Nanobody variants against a bacterial heme-binding protein

The starting design is a 119-residue nanobody that sits against a mostly helical surface of its target, a bacterial heme-binding protein. All structures and outcomes here are computed, and none has been confirmed by experiment.

Target sequence: MEISLQVAQDLVSKAIEKATIEFNAPICVAVCDKYGFLIAFGRMDGAPVRSIELSQGKAYTAARMGVDTDAFLERLHRENVPASYFCDQRLTGLPGGTVLKDAAGNMVGGAGISGLKPQEDLAIANMMAKRIKDI

Starting nanobody: EVQLVESGGGLVQAGGSLRLSCAASGFTFSDDTMYWYRQAPGKQRVVVASIDSLGETFYSNSVKGRFTISRDNAKNTVYLQMNSLKPEDTAVYYCARRAYGSPFSDLHWGQGTQVTVSS

Backbone model:
Amino acid sequence: MEISLQVAQDLVSKAIEKATIEFNAPICVAVCDKYGFLIAFGRMDGAPVRSIELSQGKAYTAARMGVDTDAFLERLHRENVPASYFCDQRLTGLPGGTVLKDAAGNMVGGAGISGLKPQEDLAIANMMAKRIKDI
Amino acid sequence: EVQLVESGGGLVQAGGSLRLSCAASGFTFSDDTMYWYRQAPGKQRVVVASIDSLGETFYSNSVKGRFTISRDNAKNTVYLQMNSLKPEDTAVYYCARRAYGSPFSDLHWGQGTQVTVSS
């Protein structure tokens, strides 16, 4: 299964809604396909400028590595290697990126959230990962 | 014509409960995201809760665990169950609707219902 633009835009919209309602603070949110190419992106007014690239990098990393970015960070720490050893400058170990899977468990893309505390970015990312299984 | 009519507001003692209702007409209710907003005296109108067509809900931190949004698509009605009410919950509560796929800022509003929580 491939993520349609309509599905990606729904996920972006819901991420923004959760950030607004539950955290009352602005984010950047990105959804990419299973290869790491961007499908949809949202930049809320007032989001930190650094979140523009970070949200996309988190989505990219989740899709390319097949794991959530917090799990990737744990791997980097456990193996004592920096992300740069993977020969891909777009990888980030910052939490807030998640693998998107369909209802059958197949990876279909990645999502990335930046702009809030790590736990809050993760909460939004986890909501997106759960939501895509239902749409 | 889109119409949203709130009811169920009133005066209640702190710690008490109220249930707000919003009767909707003039659109395909089951497809849309429905919201409760509130506006305290001298404050901006702020979102309290949302529920979408898939039943996913979001709550502001100030009400999470105390308020529950729900919808009944057969009756075209959205509800807000408010428990453990506090004086700071005093506000005009508004029902709002966003059509599927429309911008966040494109809301249709009800006229509001007053909720007053006395200490």

Numbering runs sequentially along each chain and follows no antibody scheme. In the binder's CDR2, Phe58 lies against target Glu17, Lys18, Ile21, Glu22 and Met127. Binder Asp52 forms salt bridges with target Lys14 and Arg131, and binder Glu56 also pairs with that arginine. Target Glu17 meets Tyr35 of CDR1 and Arg98 of CDR3, while other CDR3 and framework residues extend the interface. Every mutation below is in the binder, and this design is the first lead.

1. Q: What does changing phenylalanine 104 to threonine do?
A: It is predicted to be neutral, and the current lead stays. In CDR3, Phe104 rests on target Ser13, Ile16 and Glu17, whereas threonine makes no lasting contact. The ring appears dispensable in this setting.

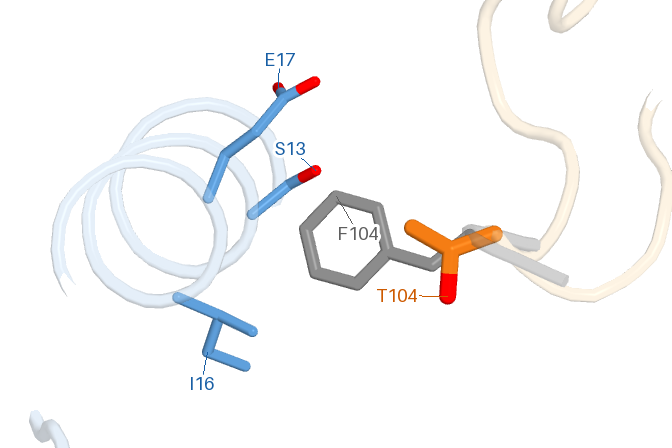
Phenylalanine 104 (gray) to threonine (orange), with target Ser13, Ile16 and Glu17 in blue. Each close-up shows one of several predicted models, with close polar atoms joined by dashes; some don't hold up in repeat predictions, and the text doesn't count them.

2. Q: How does tyrosine 59 to phenylalanine fare?
A: Predicted binding is about the same, so the mutation is not kept. Either ring at this CDR2 position only grazes target Ile21 and Glu22, suggesting that the hydroxyl contributes little.

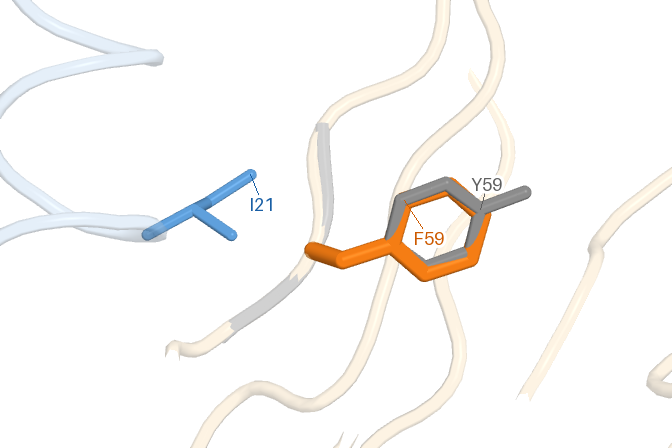
Tyrosine 59 to phenylalanine, beside target Ile21.

3. Q: What about serine 50 to aspartate with phenylalanine 58 to tyrosine?
A: The pair is predicted to be strongly deleterious. Ser50 in CDR2 lies at the edge of target Glu17 and Ile21, both of which binder Phe58 covers. The variant cannot be placed reliably. Aspartate may repel the target glutamate, or the added hydroxyl may fit poorly, but the effects cannot be separated.

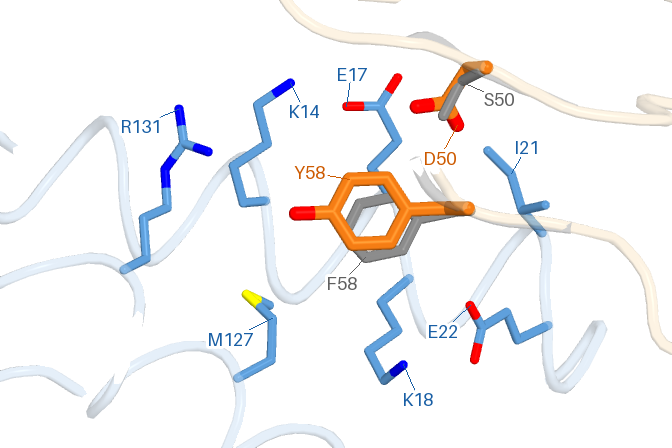
Serine 50 to aspartate and phenylalanine 58 to tyrosine, overlaid on the earlier pose near target Glu17, Lys18 and Ile21.

4. Q: What follows from tyrosine 35 to proline?
A: Predicted binding is far weaker. Tyr35 both leans on and hydrogen-bonds to target Glu17, and the variant has no dependable pose. Proline lacks the reach and the hydroxyl, and may also distort the backbone.

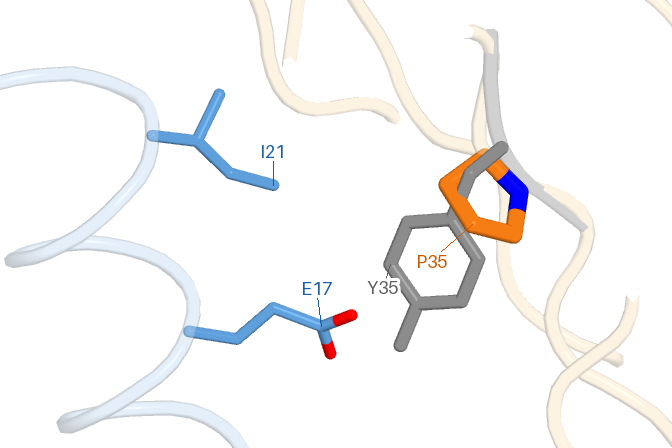
Tyrosine 35 to proline, overlaid on the earlier pose by target Glu17 and Ile21.

5. Q: How do leucine 54 to tryptophan and arginine 98 to asparagine perform together?
A: They underperform badly in silico. Leu54 in CDR2 only brushes target Arg131 and Ile135, while binder Arg98 forms a salt bridge with target Glu17. The variant's placement is uncertain, and lost charge pairing, added bulk or both could be responsible.

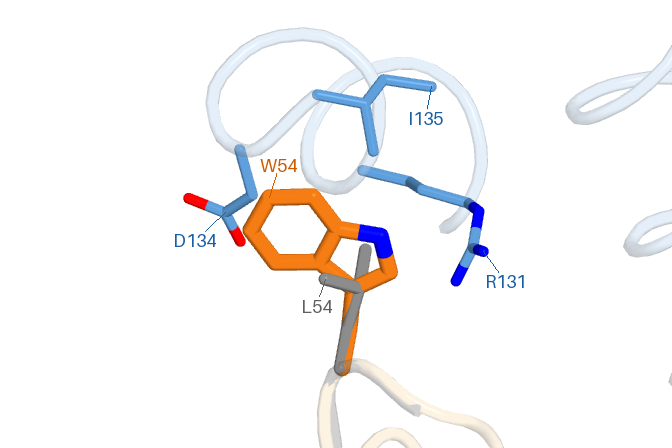
Leucine 54 to tryptophan, overlaid on the earlier pose near target Arg131, Asp134 and Ile135.

6. Q: What is the effect of phenylalanine 58 to tryptophan?
A: It is predicted to diminish binding greatly. The broad contact of Phe58 around target Lys18 and Ile21 gives way to an unresolved pose. The larger double ring probably does not fit against the helix.

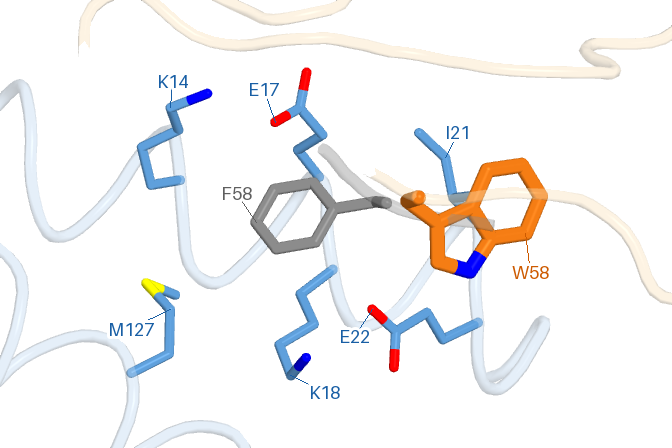
Phenylalanine 58 to tryptophan, among target Glu17, Lys18, Ile21, Glu22 and Met127.

7. Q: And serine 50 to leucine?
A: Predicted binding is much weaker. Serine lightly touches target Glu17 and Ile21, and with leucine no convincing complex emerges. Together with trial 3, this suggests little room for a larger side chain.

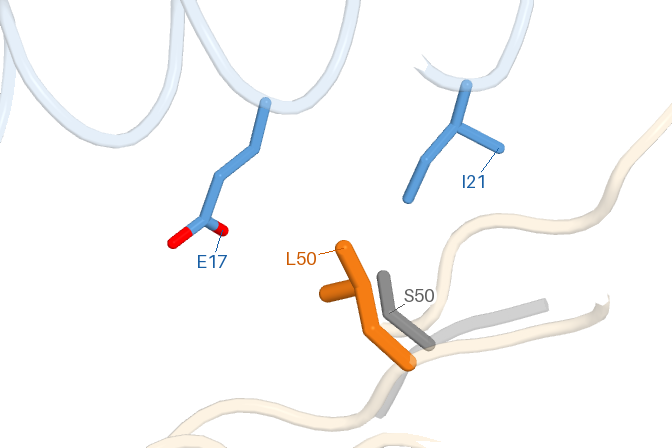
Serine 50 to leucine, near target Glu17 and Ile21.

8. Q: What comes of tyrosine 100 to proline with serine 105 to phenylalanine?
A: This CDR3 pair is predicted to be beneficial, and the variant becomes the current lead. The hydrogen bond from Tyr100 to target Gln6 disappears, and neither new residue contacts the target consistently. Packing against target Lys14 shifts from binder Asp52 to binder Phe58. These contacts do not explain the gain, though altered loop shape might.

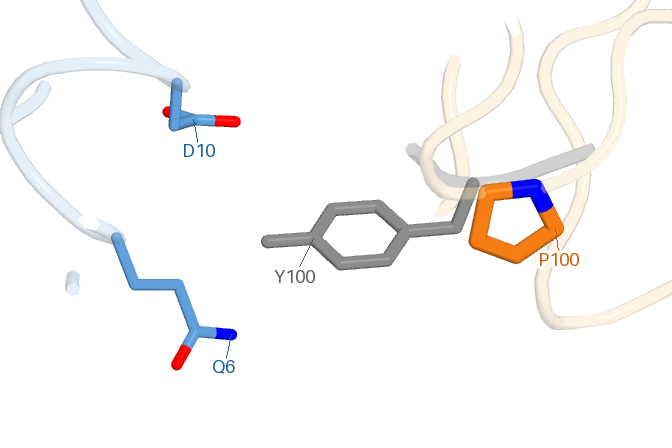
Tyrosine 100 to proline, with target Gln6 and Asp10.

9. Q: How does glutamate 56 to isoleucine compare?
A: It is predicted to be highly deleterious. Glu56 lies against target Met127 and pairs with target Arg131, whereas the variant finds no reliable position. Isoleucine could suit a methionine neighbour but cannot replace the salt bridge, which is probably the costly loss.

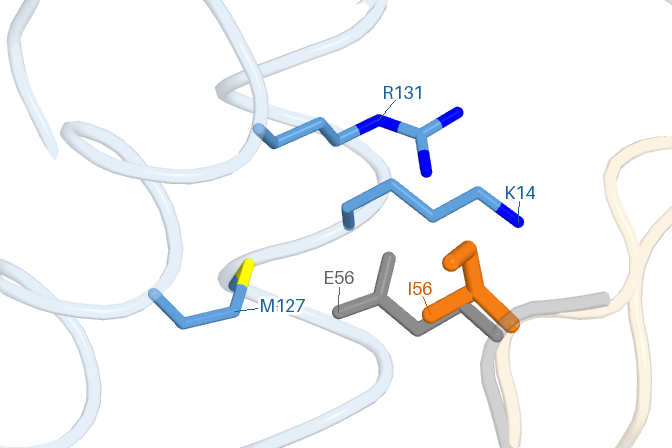
Glutamate 56 to isoleucine, with target Lys14, Met127 and Arg131.

10. Q: What does phenylalanine 58 to leucine do?
A: Predicted binding is stronger, and Leu58 joins the current lead. It keeps the contacts with target Glu17, Lys18, Ile21 and Glu22 but gives up target Lys14 and Met127. Binder Phe104 and Phe105 both gain packing against target Ile16. A smaller hydrophobic group may nestle better between the isoleucine and the carbon stems of the charged side chains, letting CDR3 settle too.

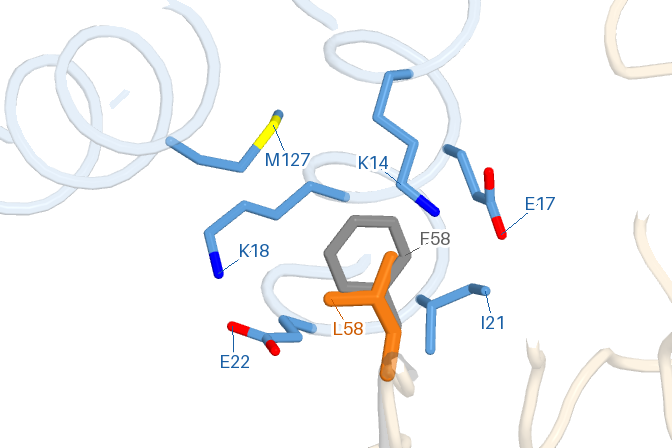
Phenylalanine 58 to leucine, among target Lys14, Glu17, Lys18, Ile21, Glu22 and Met127.

11. Q: What about tyrosine 35 to isoleucine with tyrosine 59 to phenylalanine?
A: In silico, the variant underperforms by a wide margin. Ile35 scarcely reaches target Glu17, where tyrosine packs, and binder Phe104 loses target Ile16. Position 59 keeps its glancing contacts and its mutation is neutral in trial 2, so losing Tyr35 is the likelier cause.

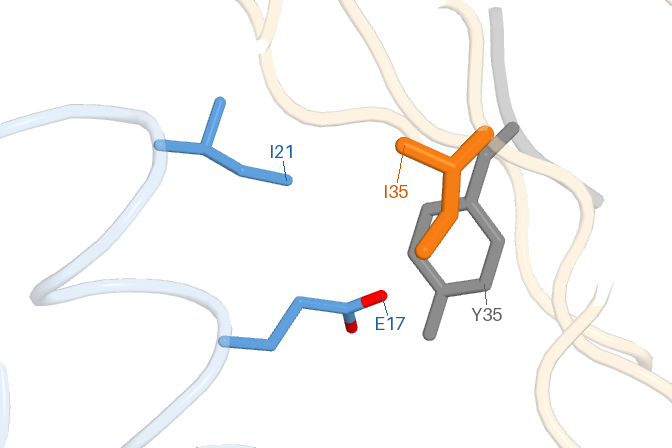
Tyrosine 35 to isoleucine, beside target Glu17 and Ile21.

12. Q: How does leucine 58 to arginine fare?
A: It is predicted to diminish binding sharply. Leucine covers target Ile21 and its charged neighbours, while the arginine variant has no trustworthy pose. Despite the nearby glutamates, a long, charged side chain seems ill suited to this spot.

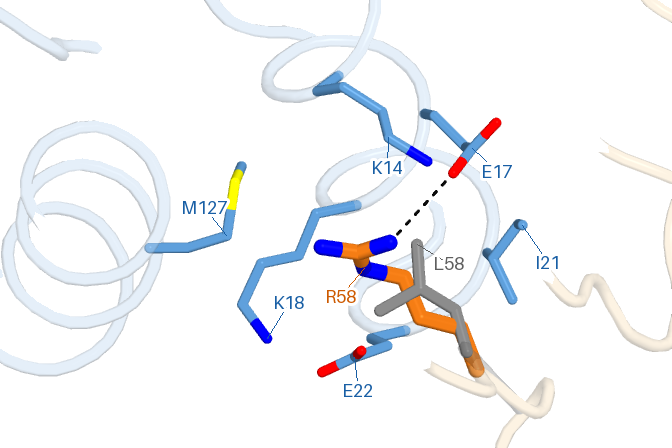
Leucine 58 to arginine, among target Glu17, Lys18, Ile21 and Glu22.

13. Q: What follows from leucine 58 to glutamate with arginine 98 to tyrosine?
A: Predicted binding is far weaker. The mutations remove both the leucine lying on target Ile21 and the arginine paired with target Glu17, leaving the complex poorly defined. Either could matter, and together they make the binder more negative opposite target Glu17 and Glu22.

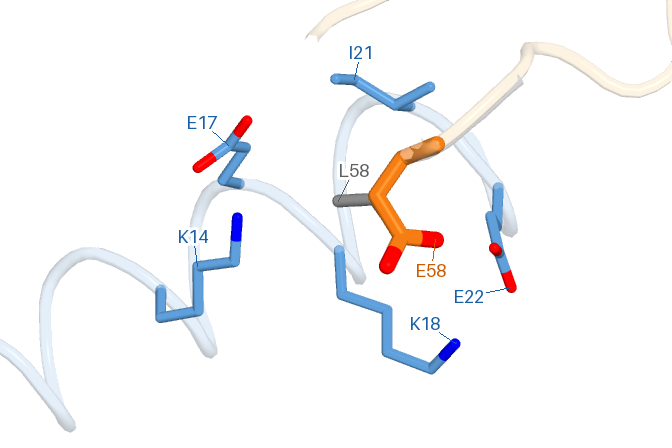
Leucine 58 to glutamate, overlaid on the earlier pose near target Glu17, Lys18, Ile21 and Glu22.

14. Q: And tyrosine 59 to proline with phenylalanine 105 to serine?
A: The combination is predicted to be severely deleterious. In the current lead, Tyr59 hardly meets the target and Phe105 rests on target Ile16. The variant cannot be positioned with confidence. Proline may disturb the backbone beside binder Leu58, and serine gives up a hydrophobic contact, but neither is tested alone.

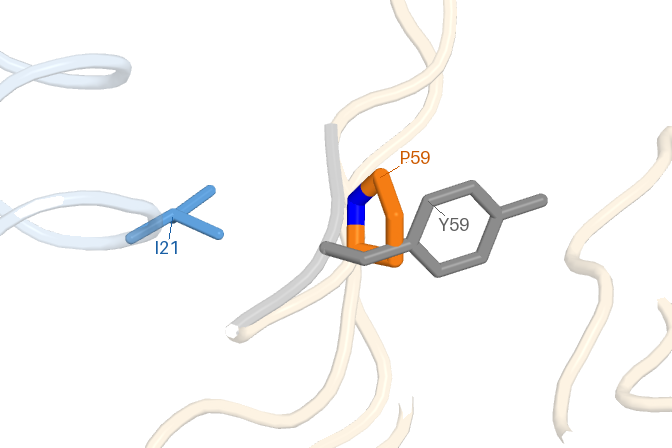
Tyrosine 59 to proline, beside target Ile21.

15. Q: What comes of aspartate 31 to serine with phenylalanine 104 to proline?
A: The pair is predicted to boost binding, and both are kept. Position 31 in CDR1 has no stable contact before or after. Phe104 lies against target Ile16, Glu17 and Thr20, whereas Pro104 meets target Ser13 and Ile16. Binder Phe105 picks up target Thr20, and binder Ser50 loses a hydrogen bond to target Glu17. Proline may seat the loop better, though removing the aspartate's charge could also contribute.

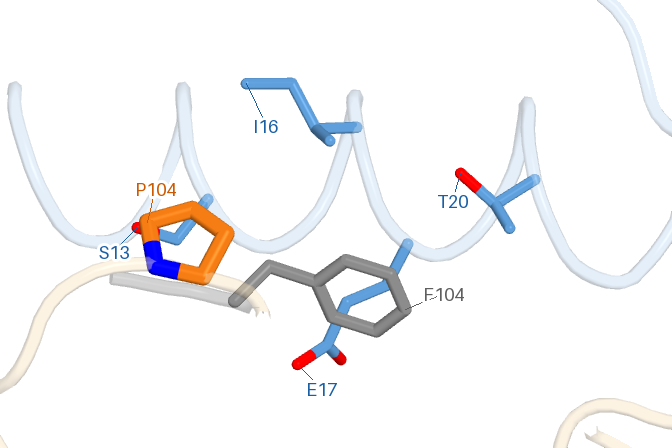
Phenylalanine 104 to proline, with target Ser13, Ile16, Glu17 and Thr20.

The best design overall is that of trial 15, carrying Ser31, Leu58, Pro100, Pro104 and Phe105. It far outperforms the starting design in silico, and its interface is predicted with confidence.

Final nanobody: EVQLVESGGGLVQAGGSLRLSCAASGFTFSSDTMYWYRQAPGKQRVVVASIDSLGETLYSNSVKGRFTISRDNAKNTVYLQMNSLKPEDTAVYYCARRAPGSPPFDLHWGQGTQVTVSS

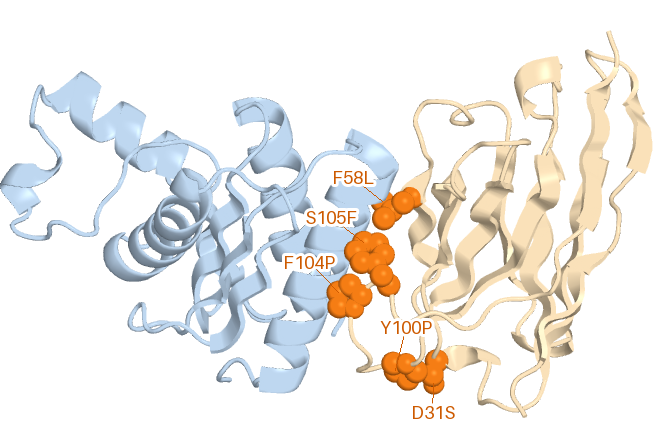
The whole final complex, with the target pale blue, the binder pale orange and side chains that differ from the start as orange spheres.

Against this target, the predictions favor compact hydrophobic packing flanked by matched polar groups. Binder position 58 does best with leucine, set against target Ile21 and its neighbours, with framework Val47 alongside. Target Glu17 takes a hydrogen bond from binder Tyr35 and a salt bridge from binder Arg98. Acidic side chains at binder positions 52 and 56 complement the patch formed by target Lys14 and Arg131. In CDR3, nonpolar Pro104 and Phe105 cover target Ile16, although each arrives with a second mutation.

The predictions disfavor tryptophan or arginine at binder position 58, leucine at 50, isoleucine at 56 and the loss of Tyr35. On the less direct evidence of paired mutations, they also argue against acidic residues at 50 or 58, proline at 59 and replacing Arg98.